# Reading a minibinder's interface with an acyl-CoA thioesterase

Our target was an acyl-CoA thioesterase from Pseudomonadota, a type of enzyme that hydrolyses acyl-CoA to a free acid and coenzyme A. The site was a stretch of helix together with a neighbouring strand and the loops around them.

The target sequence: MKEPAIRTRAMPKDTNSAGDIWGGWLLAQMDLAGEAAARERTRCRVVTVAVDAMEFLRPVKVGDVVSFYADVVEEGRTSLIVEVRAIANSEDSGIKHRVTEGRFTFVAIGPDGSPQKVDPGQRR

The starting minibinder, 88 residues long: DLYEKGMKYLDQFRNATDPEERARLLKEMIKTLEEMFKEINEPNAEQYIGFFESMDVKGMSDRMLYLVEKVFESFFKRYKRKLEKRNQ

Structure prediction before any mutation:
């Protein structure tokens, strides 16, 4: 069983003025999860350059424990596409369900911030 | 057309520095997206619009504003792609 890149609880502070879990919170968590996977694969600093294929399947509620899974699904010379999936464990029912998914494109960058080739030998 | 309108608002959002202007532009982009979804009969329109309506851009970091921009761009491009398929 794969371990999530991030597991966290949706808290009251993560809600908007209407009391709903903030879409920005989800987006931020997904970006961080994708970044973690991209950094681990490349051993480089990375920056997000695109977000695609977003789906919002179910809302997240306060108290849900949300696990963010990130898988590198495509690797180019300087870039990676990471599929990020969010699974909520509902506080009320204990049932797990998909809530959000998307594809994040990262570019590996060097110390000066310019694109850098991914080294195939650093996949540890 | 709606795609061009959306991309024009998106460019303004990208360049805005005033938090109140960003909030106004967010509302305009959401309205534009609603019109797009209505035109293509998007079955998940409520979920997508709800995601954007949940946002408060006035306090967002530059990184979060960039991500929001990219998500809107992705949906505008999805609309254009679906519209082109329907017209073929």
């Amino acid at each position: 069983m794969k371990e999530p890149a991030i597991r966290t609880r949706a808290m009251p502070k993560d809600t908007n003025s209407a009391g709903d879990i903030w879409g920005g919170w989800l987006l931020a968590q997904m970006d961080l999860a994708g970044e973690a996977a991209a950094r681990e694969r490349t051993r480089c600093r990375v920056v997000t350059v695109a977000v695609d294929a977003m789906e919002f399947l179910r809302p997240v509620k306060v108290g849900d424990v949300v696990s963010f899974y990130a898988d590198v699904v495509e690797e180019g010379r300087t870039s990676l596409i990471v599929e990020v999936r969010a699974i909520a464990n509902s506080e009320d029912s204990g049932i797990k369900h998909r809530v959000t998914e998307g594809r994040f494109t990262f570019v590996a960058i060097g110390p000066d911030g310019s694109p850098q080739k991914v080294d195939p030998g650093q996949r540890r | 057309d709606l795609y061009e309108k959306g991309m024009k608002y998106l460019d303004q959002f990208r360049n805005a520095t005033d938090p109140e202007e960003r909030a106004r532009l967010l509302k305009e982009m959401i309205k534009t997206l609603e019109e797009m979804f209505k035109e293509i009969n998007e079955p998940n329109a409520e979920q997508y619009i709800g995601f954007f309506e949940s946002m408060d851009v006035k306090g967002m970091s530059d990184r979060m504003l960039y991500l929001v921009e990219k998500v809107f761009e992705s949906f505008f491009k999805r609309y254009k792609r679906k519209l082109e398929k329907r017209n073929q």

The target's helix offered G23, G24, L27, A28, D31 and L32, a largely nonpolar surface interrupted by an acid. Its strand ran from T48 to D52 and continued into a loop from A53 to L57, while N16 and W22 lay in loops near the start of the helix. The binder met this surface mainly with its third and fourth helices and the loop joining them.

Nothing here was measured: the structures were predicted, and every effect on binding came from a model's assessment of the interface. Each step made one or more swaps in the incumbent, the best design up to that point, and was compared with it.

## 1. D1S, M55F and V68L

We begin with three binder swaps, D1S, M55F and V68L, which together were predicted to improve binding. Position 55, in the loop between the contacting helices, changed most visibly. Methionine had only grazed the target's G23, G24 and L27, whereas phenylalanine rested against W22, G23 and G24. Glycines leave backbone exposed, which plausibly suited a flat ring.

Position 1 had no lasting target contact, and position 68 only brushed L27 with either side chain. None of the swaps was isolated, and all three entered the incumbent.

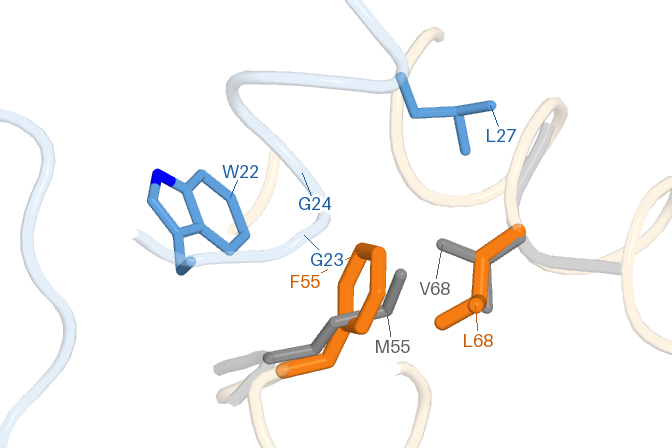
M55F and V68L beside target W22, G23, G24 and L27, with old side chains in gray, new ones in orange and target residues in blue. Only one of the repeated predictions is pictured each time, with dashes for its possible hydrogen bonds; the text goes by what most predictions agree on, which may be fewer bonds.

## 2. S54D

With S54D, in the binder's third helix, predicted affinity was higher. Serine had hydrogen-bonded to the backbone of target G23 and, through its own backbone, to N16. Aspartate gave up the G23 bond but both hydrogen-bonded to N16 and lay against it, while staying in touch with W22.

A carboxylate is a good acceptor for an asparagine amide, so that pairing may have outweighed the contacts lost, including those of binder F55 with G23 and M64 with L27. D54 was carried forward.

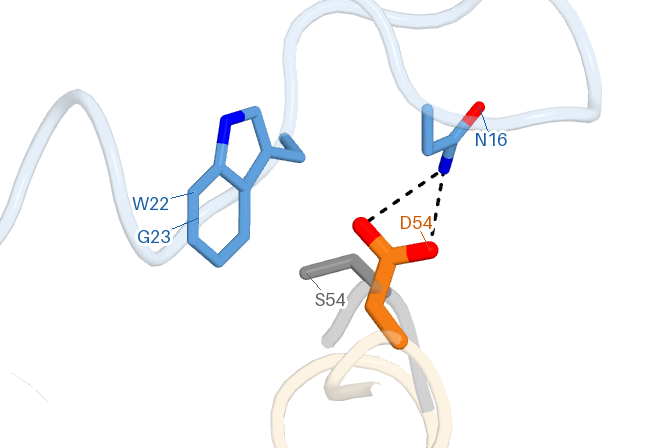
S54D with target N16, W22 and G23.

## 3. R63Y and L67A

R63Y and L67A, both in the fourth helix, were predicted to impair binding severely. In the incumbent, R63 had formed a salt bridge with target D31 and reached A28 and L32, while L67 lay against L27 and D31.

The variant could not be placed on the target with confidence, so we had no new contacts to interpret. Losing a positive charge and much of a hydrophobic side chain together could explain this, but their shares could not be separated. The incumbent stayed.

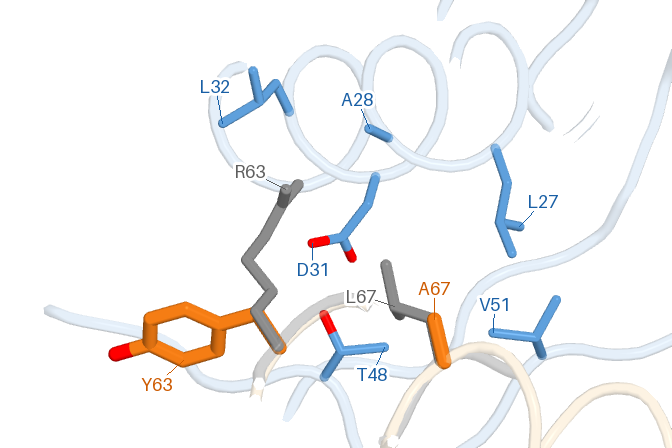
R63Y and L67A, laid onto the earlier design's pose, near target L27, A28, D31 and L32.

## 4. R63H, M64L and L68V

The combination of R63H, M64L and L68V was predicted to bind more weakly. Histidine replaced arginine's salt bridge to target D31 with a hydrogen bond and no longer reached A28 or L32. Leucine at 64 kept G24 and traded A28 for L27, while position 68 still only skimmed L27.

Binder F51 and F55 picked up contacts with L27 and G23 respectively. The contacts did not single out a cause for the decline, and none of these swaps was kept.

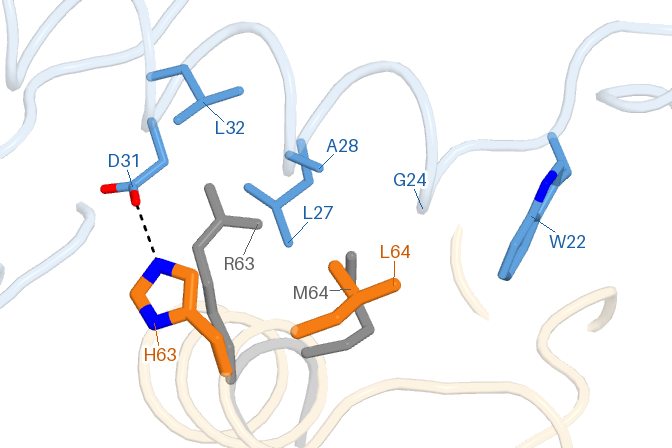
R63H and M64L among target G24, L27, A28, D31 and L32.

## 5. F75A and R78K

Farther along the fourth helix, F75A with R78K left predicted binding sharply reduced. F75 had covered the target's M54 and F56, and alanine made no stable contact. Lysine retained the salt bridge to E55 but lost arginine's hydrogen bond to the M54 backbone.

Binder Y66, K70 and V71 also lost contacts along the target strand, and E42 came near the like-charged E55. The ring may have been anchoring this end of the helix, although it was not removed alone. We kept the incumbent.

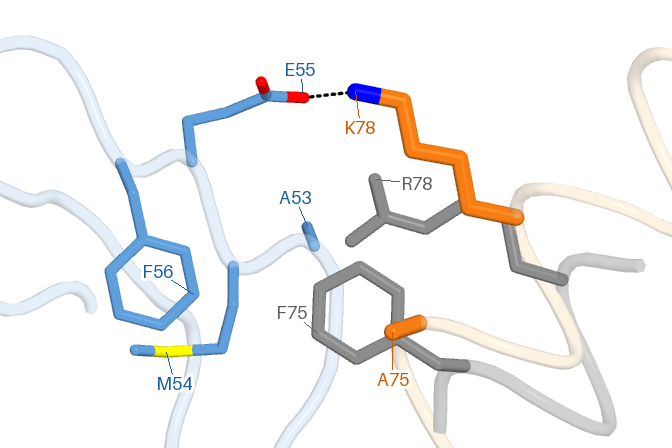
F75A and R78K facing target M54, E55 and F56.

## 6. L67N

The single swap L67N gave a much lower predicted affinity. Asparagine still lay against target L27 and D31, as leucine had, and even added a hydrogen bond to D31. Nearby, binder K70 lost touch with V49.

Why would a new hydrogen bond fail to help? An amide pays a price for leaving water, and the nonpolar L27 probably offered little in return. Leucine stayed at 67.

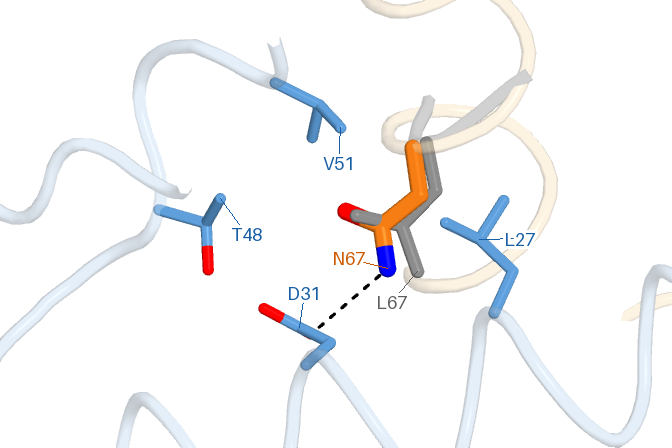
L67N with target L27, D31, T48 and V51.

## 7. Q47K and K70L

Predicted binding was improved by Q47K and K70L together. In the third helix, Q47 had hardly met target F56, whereas lysine donated a hydrogen bond to its backbone. In the fourth, K70 had lain along V49, A50 and V51, and leucine extended that coverage to T48. Binder M60 and M64 also gained contact with W22.

Both swaps made chemical sense, with a donor finding exposed backbone and a hydrophobic side chain covering a mostly nonpolar strand. Either or both could have mattered, and the pair passed into the new incumbent.

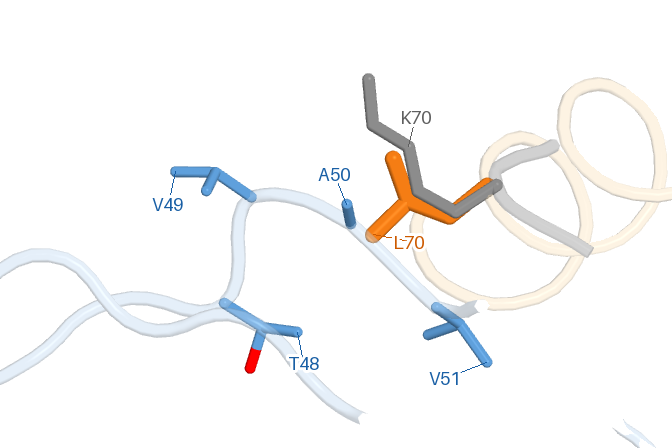
K70L against target T48, V49, A50 and V51.

## 8. M64L

M64L on its own left predicted binding essentially unchanged. Methionine had touched target W22, G24 and L27. Leucine kept W22 and G24 but let go of L27, and binder M60 lost its contact with W22.

A hydrophobic side chain of similar size apparently served about as well here. With nothing gained, the incumbent retained methionine.

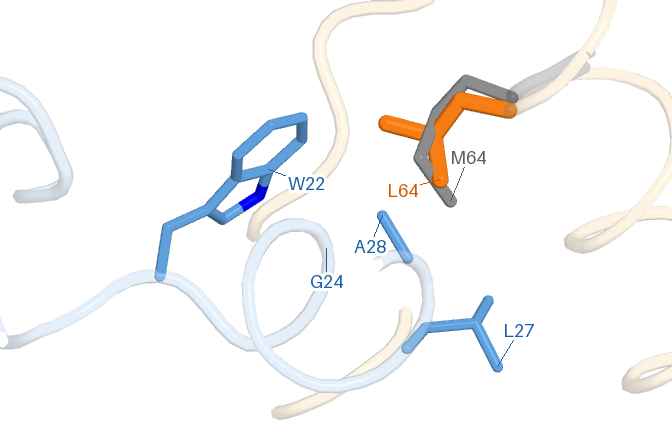
M64L near target W22, G24, L27 and A28.

## 9. Y48H, S74A and R78K

Y48H, S74A and R78K made little difference to predicted affinity. Histidine preserved tyrosine's hydrogen bond to target E55 and its packing against E55 and F56, and added a bond to the F56 backbone. Alanine at 74 gave up hydrogen bonds to the V51 backbone and D52, resting on V51 instead. K78 again held the E55 salt bridge without the bond to M54.

Gains and losses may have cancelled, and the incumbent stood. Still, R78K was tolerated here, which pointed toward F75A as the main problem in step 5.

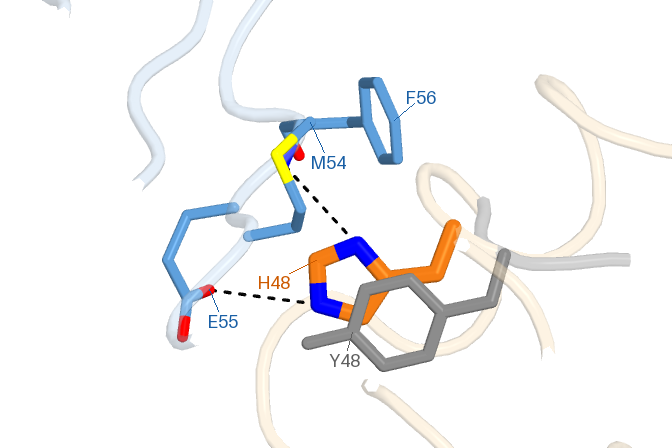
Y48H beside target M54, E55 and F56.

## 10. F55L, R63K and L67F

A variant carrying F55L, R63K and L67F was predicted to bind far more weakly. Leucine at 55 touched target G23 but lost the ring's contacts with W22 and G24. Lysine at 63 only grazed D31 and E35, so keeping the charge did not keep the salt bridge.

Phenylalanine at 67 held L27 and D31 and reached on to V51 and F104, while binder V71 lost V51 and M64 lost W22. The larger ring may have crowded its neighbours, but any of these swaps could have contributed. All were discarded.

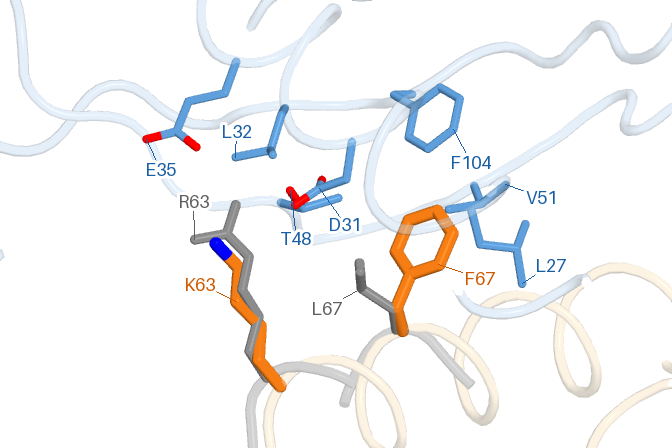
R63K and L67F with target L27, D31, E35, V51 and F104.

## 11. M64S, Y66R and S74V

Predicted affinity was far lower after M64S, Y66R and S74V, all in the fourth helix. Serine at 64 lost methionine's hold on target W22, G24 and L27. Arginine at 66 scarcely reached T48, whose backbone had hydrogen-bonded to the tyrosine. Valine at 74 lay against V51 and D52 but lacked serine's hydrogen bonds to them.

Those bonds had also been lost in step 9 without net cost, so their absence alone seemed an unlikely explanation. The missing contacts at 64 and 66, or valine's bulk, remained candidates. The incumbent was retained.

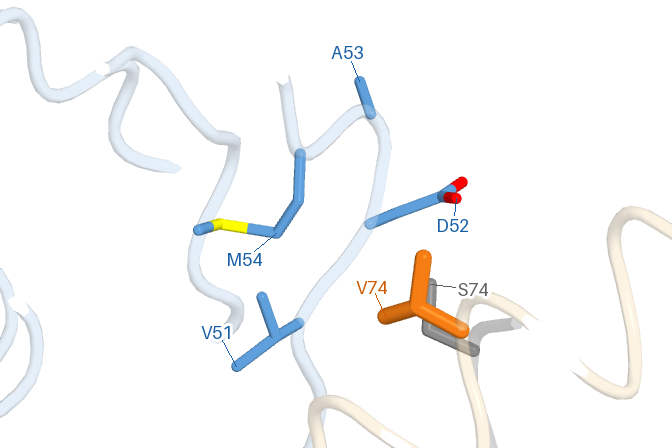
S74V next to target V51, D52, A53 and M54.

## 12. G50E

For G50E, in the third helix, predicted binding stayed about the same. Neither glycine nor glutamate made a lasting contact with the target. Although the position sat next to the binder's contacting F51, the new charge apparently had nothing to pair with or repel across the interface. The swap was not adopted.

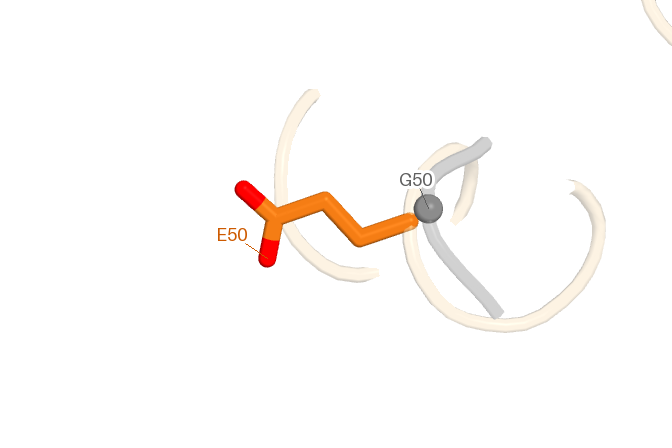
G50E, with no target residue close enough to be drawn.

## 13. N15K

The binder swap N15K was predicted neither to improve nor to impair binding appreciably. This position lay in the first helix and had no steady contact with the target before or after, consistent with the lack of effect. Asparagine remained.

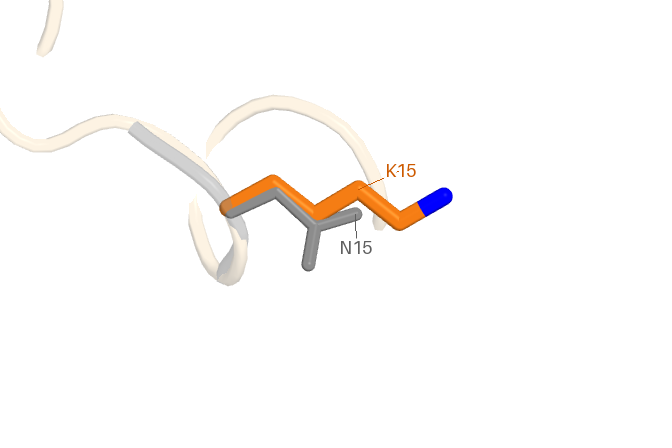
N15K, with no target residue near enough to appear.

## 14. R63H and M64L

Pairing R63H with M64L produced no clear change in predicted affinity. Histidine again exchanged the salt bridge to target D31 for a hydrogen bond and lost L32, while leucine kept W22 and G24 without L27. A salt bridge at 63 thus appeared dispensable when a hydrogen bond took its place.

In step 4, these swaps plus L68V had lowered predicted affinity. That hinted at a role for L68, but the incumbent had since gained K47 and L70, so the comparison was imperfect. We stayed with R63 and M64.

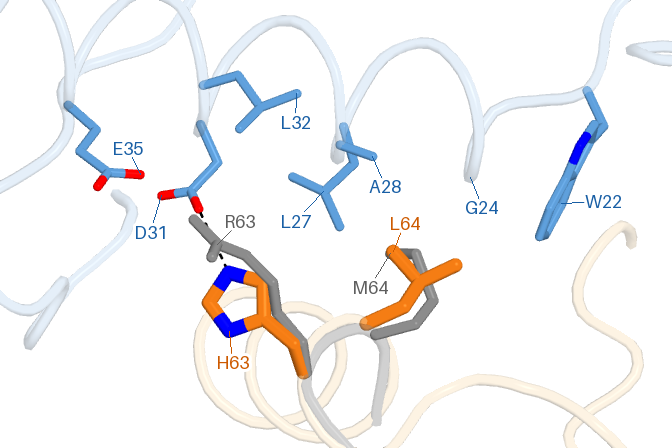
R63H and M64L with target W22, G24, L27, D31 and L32.

## 15. K47E, D54N and F55Y

K47E, D54N and F55Y were together predicted to impair binding greatly. Glutamate could not donate lysine's hydrogen bond to the backbone of target F56. Asparagine at 54 bonded to N16 only through its own backbone and no longer packed against it.

Tyrosine at 55 kept W22 and G24, added G23, and hydrogen-bonded to the backbone of both glycines. Those additions did not rescue the variant, though we could not tell whether tyrosine itself helped or hurt. The incumbent held.

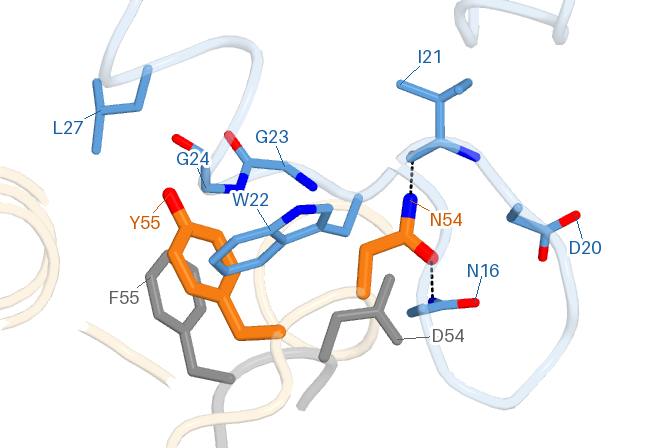
D54N and F55Y near target N16, W22, G23 and G24.

## 16. Y48W

With Y48W alone, predicted binding was greatly reduced. Tryptophan packed against target M54 as well as E55 and F56, but lost tyrosine's hydrogen bond to E55. Binder F75 also lost its contact with M54, and M64 its contact with W22.

Histidine had kept the E55 bond in step 9 and been tolerated. This suggested that the position needed a ring of modest size able to bond to that glutamate. Tyrosine was kept.

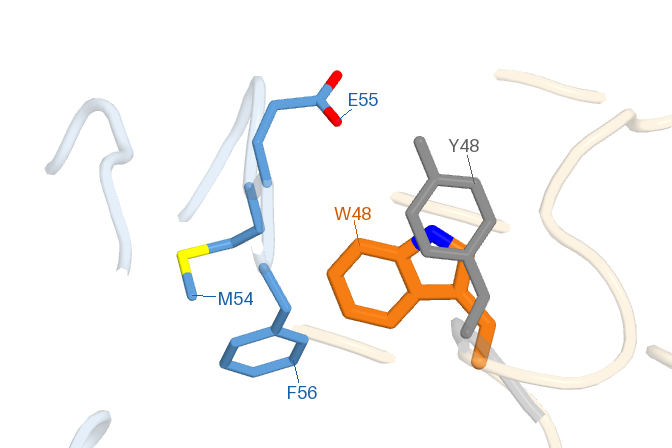
Y48W against target M54, E55 and F56.

## 17. M64W

M64W was predicted to make the binder attach much more weakly. Methionine had fitted against target W22, G24 and L27, whereas tryptophan touched only A28. Given that leucine had been tolerated, the bulky, rigid indole probably could not fit the same space. The swap was rejected.

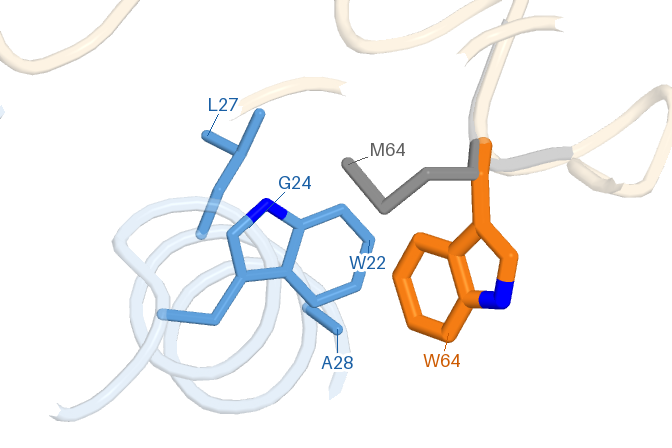
M64W with target W22, G24, L27 and A28.

## What this target wanted from a binder

The best design was the incumbent from step 7, carrying D1S, Q47K, S54D, M55F, V68L and K70L. It was predicted to bind far more tightly than the start, with a confidently modelled interface.

The final sequence: SLYEKGMKYLDQFRNATDPEERARLLKEMIKTLEEMFKEINEPNAEKYIGFFEDFDVKGMSDRMLYLLELVFESFFKRYKRKLEKRNQ

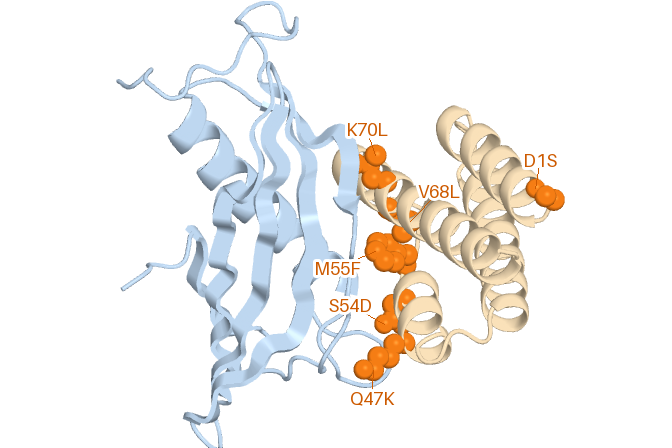
The whole final complex, with the target in pale blue, the binder in pale orange and side chains that differ from the start as orange spheres.

The predictions favored medium-sized hydrophobic side chains against the target's helix and strand: methionine or leucine at binder position 64, leucine at 67 and, as part of a paired swap, leucine at 70. The best design also set aromatic rings at 51 against G23 and F56, at 55 against W22 and G24, and at 75 against M54, although none was tested in isolation.

Around that core, they favored well-placed polar partners: aspartate at 54 for N16, tyrosine or possibly histidine at 48 for E55, and arginine or histidine at 63 for D31. Lysine at 47 and tyrosine at 66 supplied bonds to target backbone, while arginine and lysine at 78 both paired with E55.

They argued against tryptophan at 48 or 64, against asparagine at 67 and, less directly, against shrinking 64, 67 or 75 to very small residues. Swaps at the non-contacting positions 15 and 50 offered nothing. In these models, an added contact was no guarantee of improvement, and side chains had to match the site in both size and polarity.